# Edits to a nanobody designed against a BrnT family toxin

The target is a BrnT family toxin from the Telluria group.

Target sequence: MTIYTWDEAKRKTNLRKHGLDFADAPEVLEDSRSYSTEDTRYHYSERRFLTVGFSQGKEVAVIYAEQQNGIRIISFRKASRIERRVLLGA

Starting nanobody, numbered sequentially rather than by an antibody scheme: EVQLVESGGGLVQPGRSLTLSCAASGFVFLIYPMGWYRQAPGKQRELVAAIQNARTIYADSVKGRFTISRDNAKNSIYLQMNSLRPEDTALYYCARGTNLYLESSYTYWGQGTQVTVSS

Predicted complex (target, then binder):
């Protein structure tokens, strides 16, 4: 069983900014249609991962970090044009 | 500590079938692509199959004969090997990557399980 955590202040900011609630992100990560990869675009202080998938019929992207017993959700937004192409080509 | 433990290897006759298993621990299994690689004596290690969610990749030499599958509840992947040939003889390794399509991302490996296909 995967444990999901997040910063509550970030959850509120993300919901205001993007209209997407971190509480819905686990279903994206667990969906068999999703695509996941390590996010190496920047030099993060921790390893970060990107999952592109679906939430309520919309193409979305979840940014998260691995923890000892779970996943910490960092950001939840609409998928970019490039991300949508990778997802739909599956 | 990342651990990958292969099992199911053995000596089989050509045309027979074998199922390999890999049990994983020490990481959040769900988020990582997993794969099977093999190495015959004197040869370079090569990709056999890889899987992430519903997405699979196969080497051309095994397409139609081998099937990779994944069980997230058991933190395991499997390789069903049908119609085995002598050229499938190799040490088979379970591997964990970070990008399904990038061979250089597979940086954690098990000890391997030997498959020998011989009359």
């Amino acid at each position: 069983m995967t444990i999901y955590t997040w910063d509550e202040a970030k959850r509120k900011t993300n919901l205001r900014k993007h209209g997407l609630d971190f509480a819905d992100a686990p279903e994206v990560l667990e969906d068999s249609r999703s695509y996941s990869t390590e996010d190496t675009r920047y030099h993060y202080s921790e390893r970060r991962f990107l999952t592109v998938g679906f939430s309520q019929g919309k193409e979305v992207a979840v940014i998260y970090a691995e923890q000892q017993n779970g996943i910490r959700i960092i950001s939840f937004r609409k998928a970019s044009r490039i991300e949508r192409r990778v997802l739909l080509g599956a | 500590e990342v651990q990958l433990v292969e099992s199911g290897g053995g000596l089989v006759q050509p045309g027979r079938s074998l199922t390999l298993s890999c049990a994983a621990s020490g990481f959040v299994f769900l988020i990582y692509p997993m794969g099977w690689y093999r190495q015959a004596p004197g040869k370079q290690r090569e990709l056999v199959a890889a899987i992430q969610n519903a997405r699979t990749i196969y080497a051309d030499s095994v397409k139609g004969r081998f099937t990779i599958s994944r069980d997230n509840a058991k933190n395991s992947i499997y390789l069903q090997m049908n119609s085995l040939r002598p050229e499938d003889t190799a040490l088979y390794y379970c591997a964990r990557g970070t990008n399904l399509y990038l061979e250089s991302s597979y940086t954690y490996w098990g000890q391997g399980t030997q498959v020998t296909v011989s009359s």

Nothing here has been measured: all structures and effects on binding are computed predictions.

## Y101R

Binder Y101, in CDR3, rests against target Y35. The predicted outcome of Y101R is essentially no change in affinity, and the starting sequence remains the working design. Arginine finds no lasting partner, which suggests that the ring contact is dispensable.

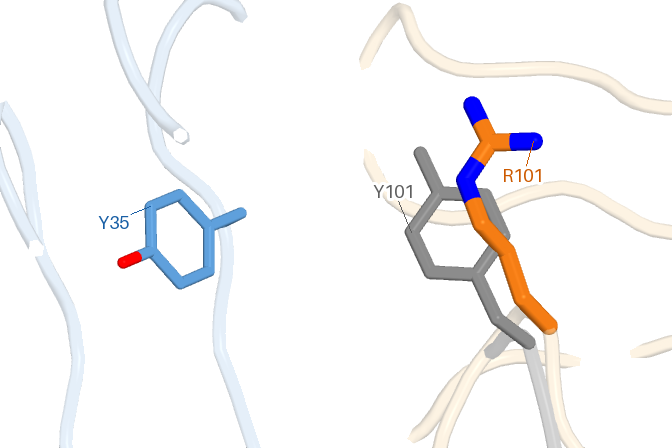
Y101R beside target Y35, with the old side chain in gray, the new one in orange and target residues in blue. In every panel, a dashed line is a polar contact in that particular model; the text goes by what most predictions agree on, which may be fewer bonds.

## Y32L and R55K

Binder Y32, in CDR1, touches target F49 and hydrogen-bonds to E66. Binder R55, in CDR2, bonds to the target backbone at R33, S34 and L87 and lies against Y35 and A90. This mutant falls far short of the working design in predicted binding. It has no reliable placement on the target; lost hydrogen bonds are a plausible cause, but neither edit can be singled out.

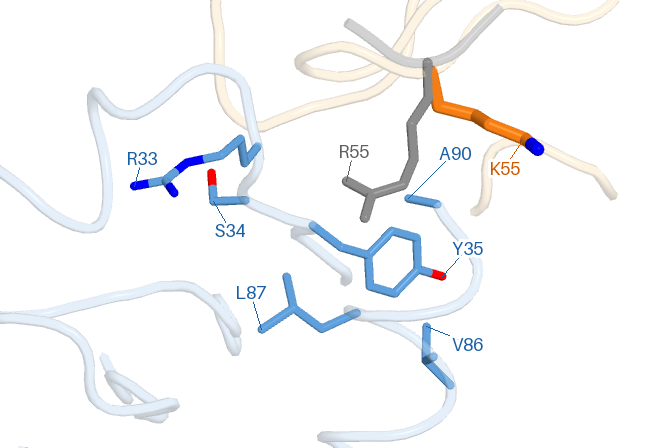
R55K, overlaid on the working design's pose, near target R33, S34, Y35 and L87.

## L30F

Binder L30, in CDR1, contacts target T2 and L29. L30F produces tighter predicted binding and enters the working design. Phenylalanine keeps both contacts and also reaches target E30 and I71, probably covering this largely nonpolar patch more fully.

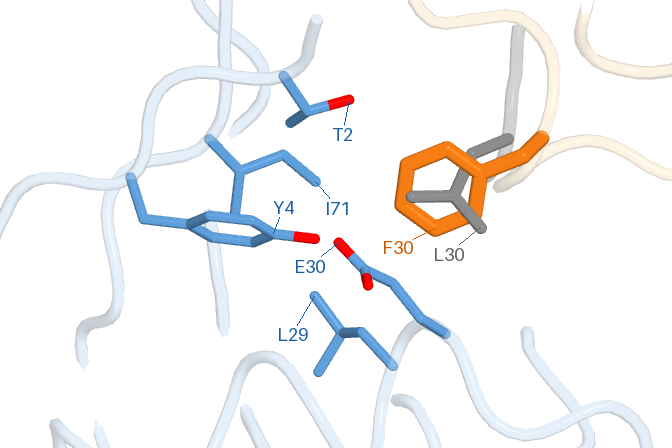
L30F among target T2, Y4, L29, E30 and I71.

## F30W

Binder F30 now lies against target T2, L29, E30 and I71. In the F30W mutant, modelled recognition of the target is far poorer, so phenylalanine stays. Tryptophan hydrogen-bonds to T2 and still touches L29 and I71, but loses E30. Its double ring may be too large to seat well.

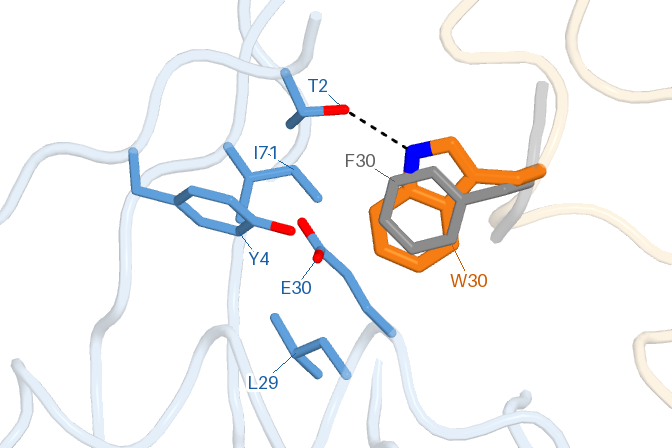
F30W among target T2, Y4, L29, E30 and I71.

## T98R

Binder T98, in CDR3, bonds through its backbone to target strand residues T37 and E38, and also leans on E38. With T98R, the complex is expected to be less stable, and the edit is dropped. Arginine makes the same contacts without adding a salt bridge, so the contacts leave the decline unexplained.

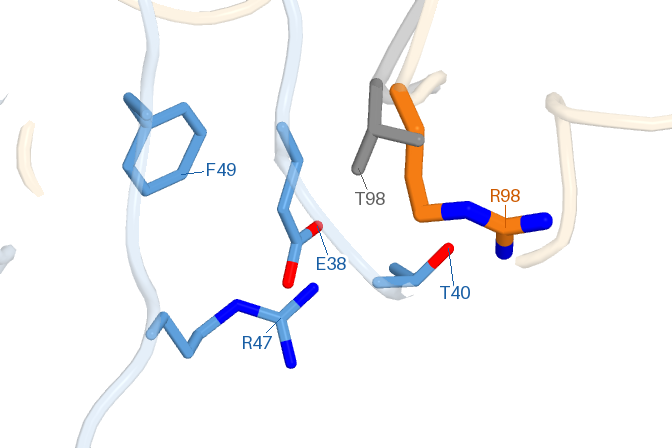
T98R near target E38, T40, R47 and F49.

## R96E

Binder R96, in CDR3, sits close to another positive residue, target R47. The predicted outcome of R96E is a large loss of affinity. Although glutamate should relieve the repulsion, no well-defined complex emerges. R96 may instead help to shape CDR3 from the base of the loop.

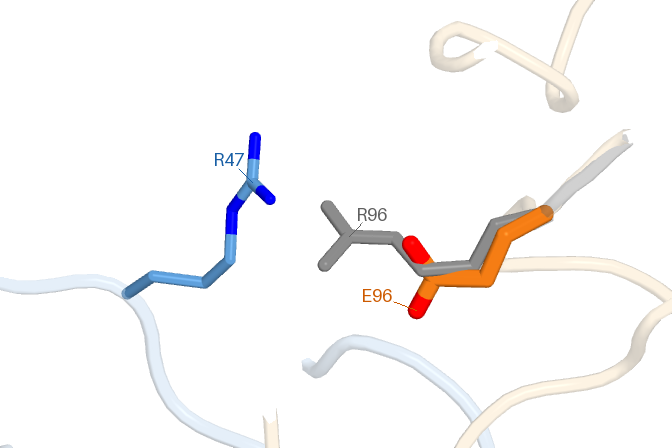
R96E, overlaid on the working design's pose, near target R47.

## Q52W

Binder Q52, in CDR2, touches target S36 and hydrogen-bonds to its backbone. The binder carrying Q52W greatly underperforms the working design in computed binding. Its position on the target is uncertain, possibly because tryptophan is too bulky for the space beside this strand.

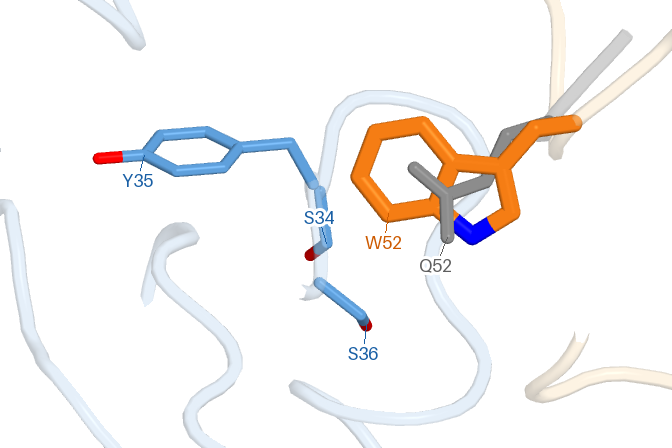
Q52W beside target S34, Y35 and S36.

## Q52S

Serine replaces the same binder glutamine, the partner of target S36. Q52S produces much weaker predicted binding and is set aside. The mutant settles into no clear binding mode, and serine is probably too short to maintain the contact.

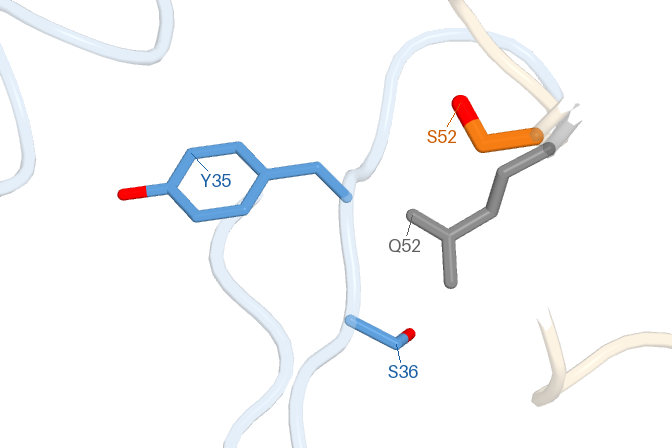
Q52S beside target Y35 and S36.

## N53R and T98K

Binder N53, in CDR2, touches target S32 and bonds to the S34 backbone, while binder T98 pairs with target T37 and E38. In the double mutant, predicted recognition is far poorer.

R53 bonds to target S36 and the backbone of L29 and D31, and K98 forms a salt bridge with target E38. However, the backbone bonds at position 98 disappear, binder R55 loses target L87 and A90, and binder N99 loses its bond to target Y35. The new interactions seem not to repay these losses, though the effects of the two edits cannot be separated.

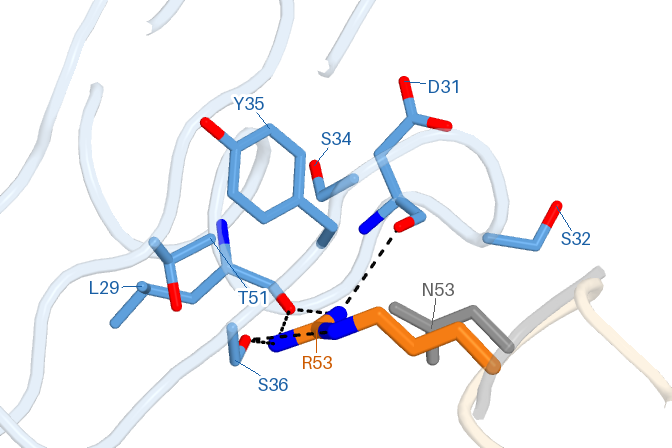
N53R near target L29, D31, S32, S34 and S36.

## N99D and S104E

In the binder's CDR3, N99 hydrogen-bonds to target Y35, and S104 has no persistent partner on the target. With N99D and S104E, the complex is expected to be more stable, and both are carried forward.

D99 bonds to target T37 as well as Y35, E104 remains unengaged, and binder R55 gives up its bond to target L87. The added bond to T37 is a plausible source of the gain, but a longer-range charge effect is possible and neither edit is tested alone.

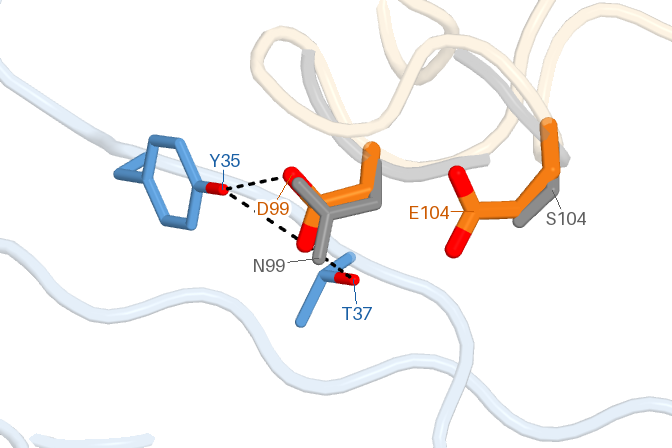
N99D and S104E with target Y35 and T37.

## V28I

Binder V28, in CDR1, touches target E66, G70 and I71 and bonds to E66 through its own backbone. The predicted outcome of V28I is no appreciable change in affinity, so valine stays. Isoleucine reproduces these contacts, and its extra carbon apparently adds little.

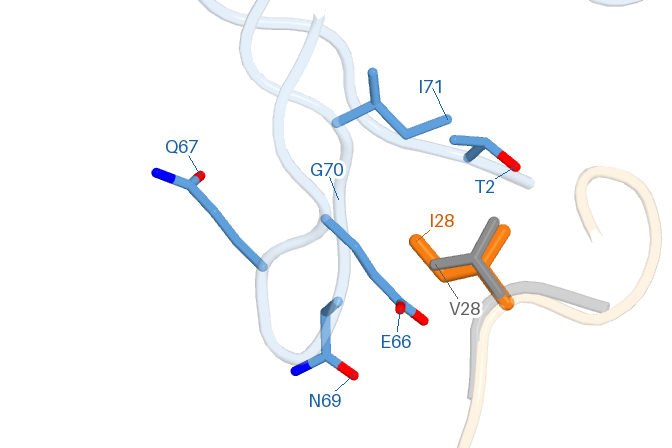
V28I near target E66, G70 and I71.

## Q52L

Binder Q52 still touches target S36 and bonds to its backbone. The binder carrying Q52L outperforms the working design in predicted binding and replaces it. Leucine forfeits the hydrogen bond but contacts both Y35 and S36, and binder L100 now also meets target Y35. Taken with the tryptophan and serine results, this suggests that a medium-sized side chain that fits closely matters more than the polar bond.

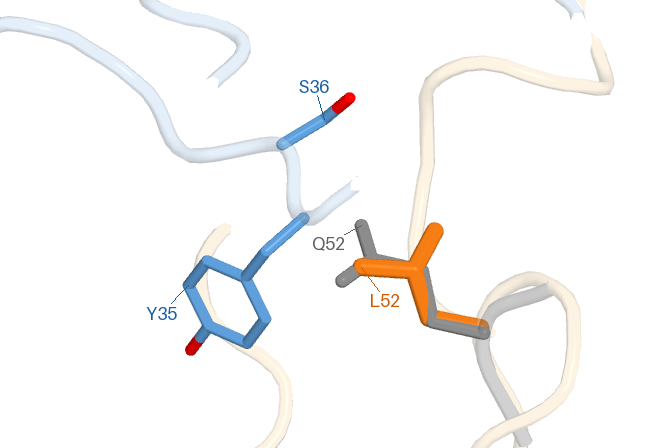
Q52L beside target Y35 and S36.

## V28R and L52A

Binder V28 lies against target E66, G70 and I71, and binder L52 against target Y35 and S36. Together, V28R and L52A produce much weaker predicted binding. No dependable arrangement of the complex is found. Alanine may be too small, as serine appears to be, but the long, charged arginine could also be responsible.

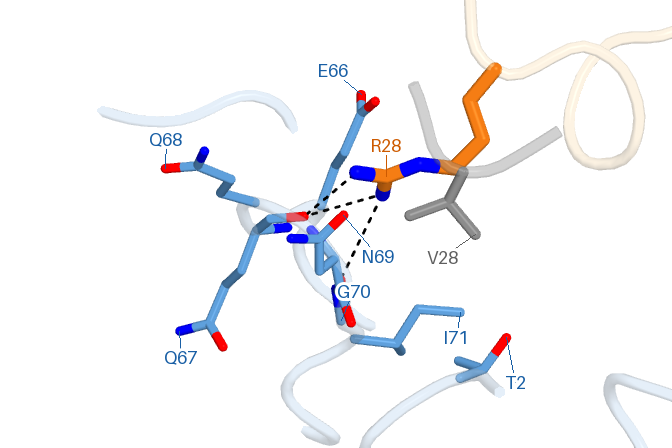
V28R near target E66, Q67, G70 and I71.

## N53E

Binder N53 contacts target S32 and the backbone of S34. In the N53E mutant, modelled recognition is far poorer. The binding geometry is unresolved, so the cause is uncertain. Glutamate is longer and cannot donate a hydrogen bond as asparagine does, which may suit this target loop badly.

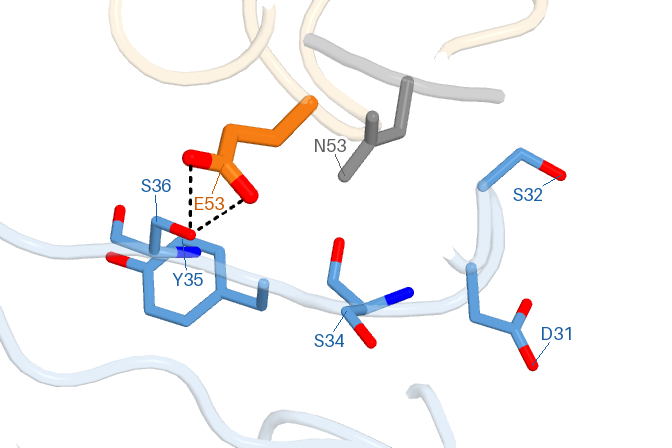
N53E near target D31, S32, S34 and S36.

## Y101F

Y101F removes the hydroxyl from the binder ring that rests on target Y35. With this edit, the complex is expected to be less stable, and tyrosine is retained. Phenylalanine still touches Y35, while binder R55 gains contact with target A90 and loses a bond it had formed to the V86 backbone. The local contacts do not explain the result, although the tolerance of arginine hints that position 101 prefers a polar tip.

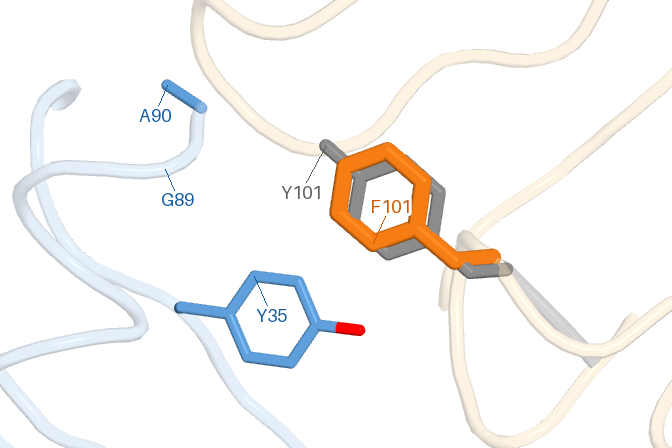
Y101F near target Y35, G89 and A90.

## I31P

In the working design, CDR1 residue I31 nestles against target F49 and Y64. The predicted outcome of I31P is a large loss of affinity. The mutant cannot be placed with confidence. Proline offers less reach toward these rings and may also distort the loop.

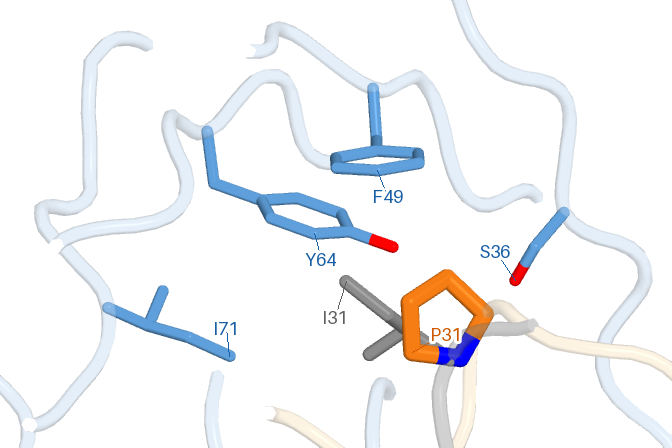
I31P among target S36, F49, Y64 and I71.

## I31V and Y32R

Binder I31 touches target F49 and Y64, while binder Y32 touches F49 and bonds to target E66. The binder carrying I31V and Y32R trails the working design by a wide margin in predicted binding.

V31 keeps only Y64. R32 touches F49, bonds to Y64 and forms a salt bridge with E66. Binder R55 trades its bond to target S34 for one to L87, and binder T98 meets F49 but loses its backbone bonds to target T37 and E38. Disrupted strand pairing may outweigh the salt bridge, though neither edit can be blamed alone.

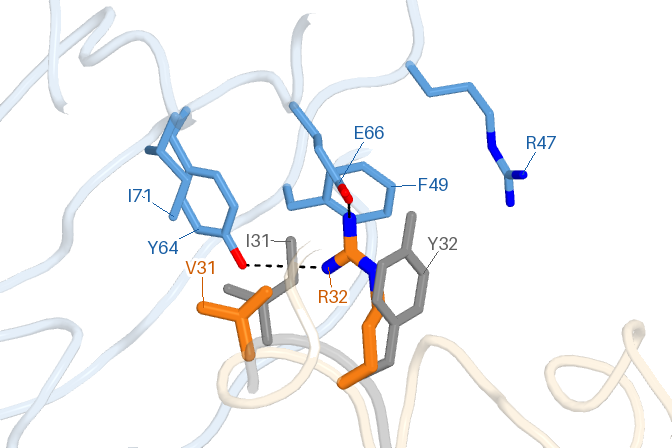
I31V and Y32R near target R47, F49, Y64 and E66.

## I31D

Aspartate replaces binder I31, the neighbor of target F49 and Y64. I31D produces much weaker predicted binding and is discarded. No convincing bound arrangement remains, probably because burying a charge against aromatic rings is costly.

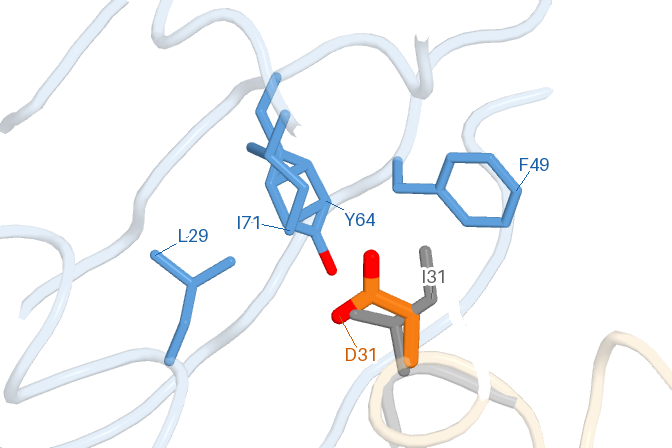
I31D, overlaid on the working design's pose, among target L29, F49, Y64 and I71.

## L30F, Q52L, N99D and S104E combined

The best design carries these four edits. Its predicted binding is far better than that of the starting nanobody, and its interface is modelled with confidence.

Final sequence: EVQLVESGGGLVQPGRSLTLSCAASGFVFFIYPMGWYRQAPGKQRELVAAILNARTIYADSVKGRFTISRDNAKNSIYLQMNSLRPEDTALYYCARGTDLYLEESYTYWGQGTQVTVSS

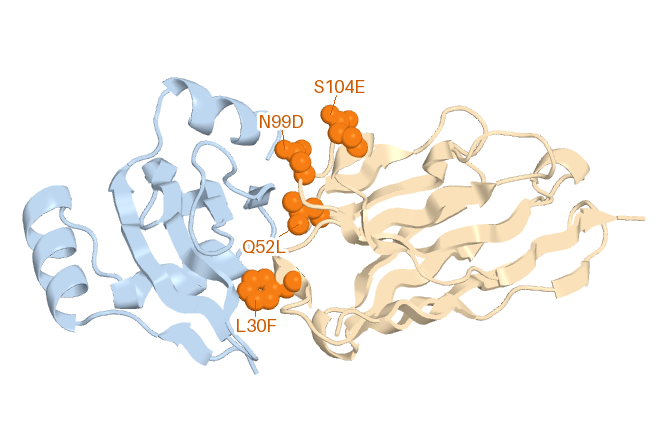
The final complex, with the target in pale blue, the binder in pale orange and side chains that differ from the start as orange spheres.

## What the predictions favor

In CDR1, the predictions favor nonpolar side chains of fitting size: valine or isoleucine at 28, phenylalanine at 30 against target L29 and I71, and isoleucine at 31 against target F49 and Y64. Binder Y32 adds a ring contact and a bond to target E66.

In CDR2, they favor leucine at 52 against target Y35 and S36, with binder N53, A54 and R55 bonding to the target backbone from S32 to S34. In CDR3, they favor T98 paired with the target strand at T37 and E38, D99 (tested only with E104) bonding to target Y35 and T37, a polar-tipped residue at 101, and arginine over glutamate at 96.

The edits to avoid are tryptophan at 30 or 52, serine at 52, proline or aspartate at 31, and glutamate at 53. Charge matching alone is a poor guide: both mutants that gain a salt bridge also lose the backbone pairing at binder position 98 and are predicted to bind far more weakly.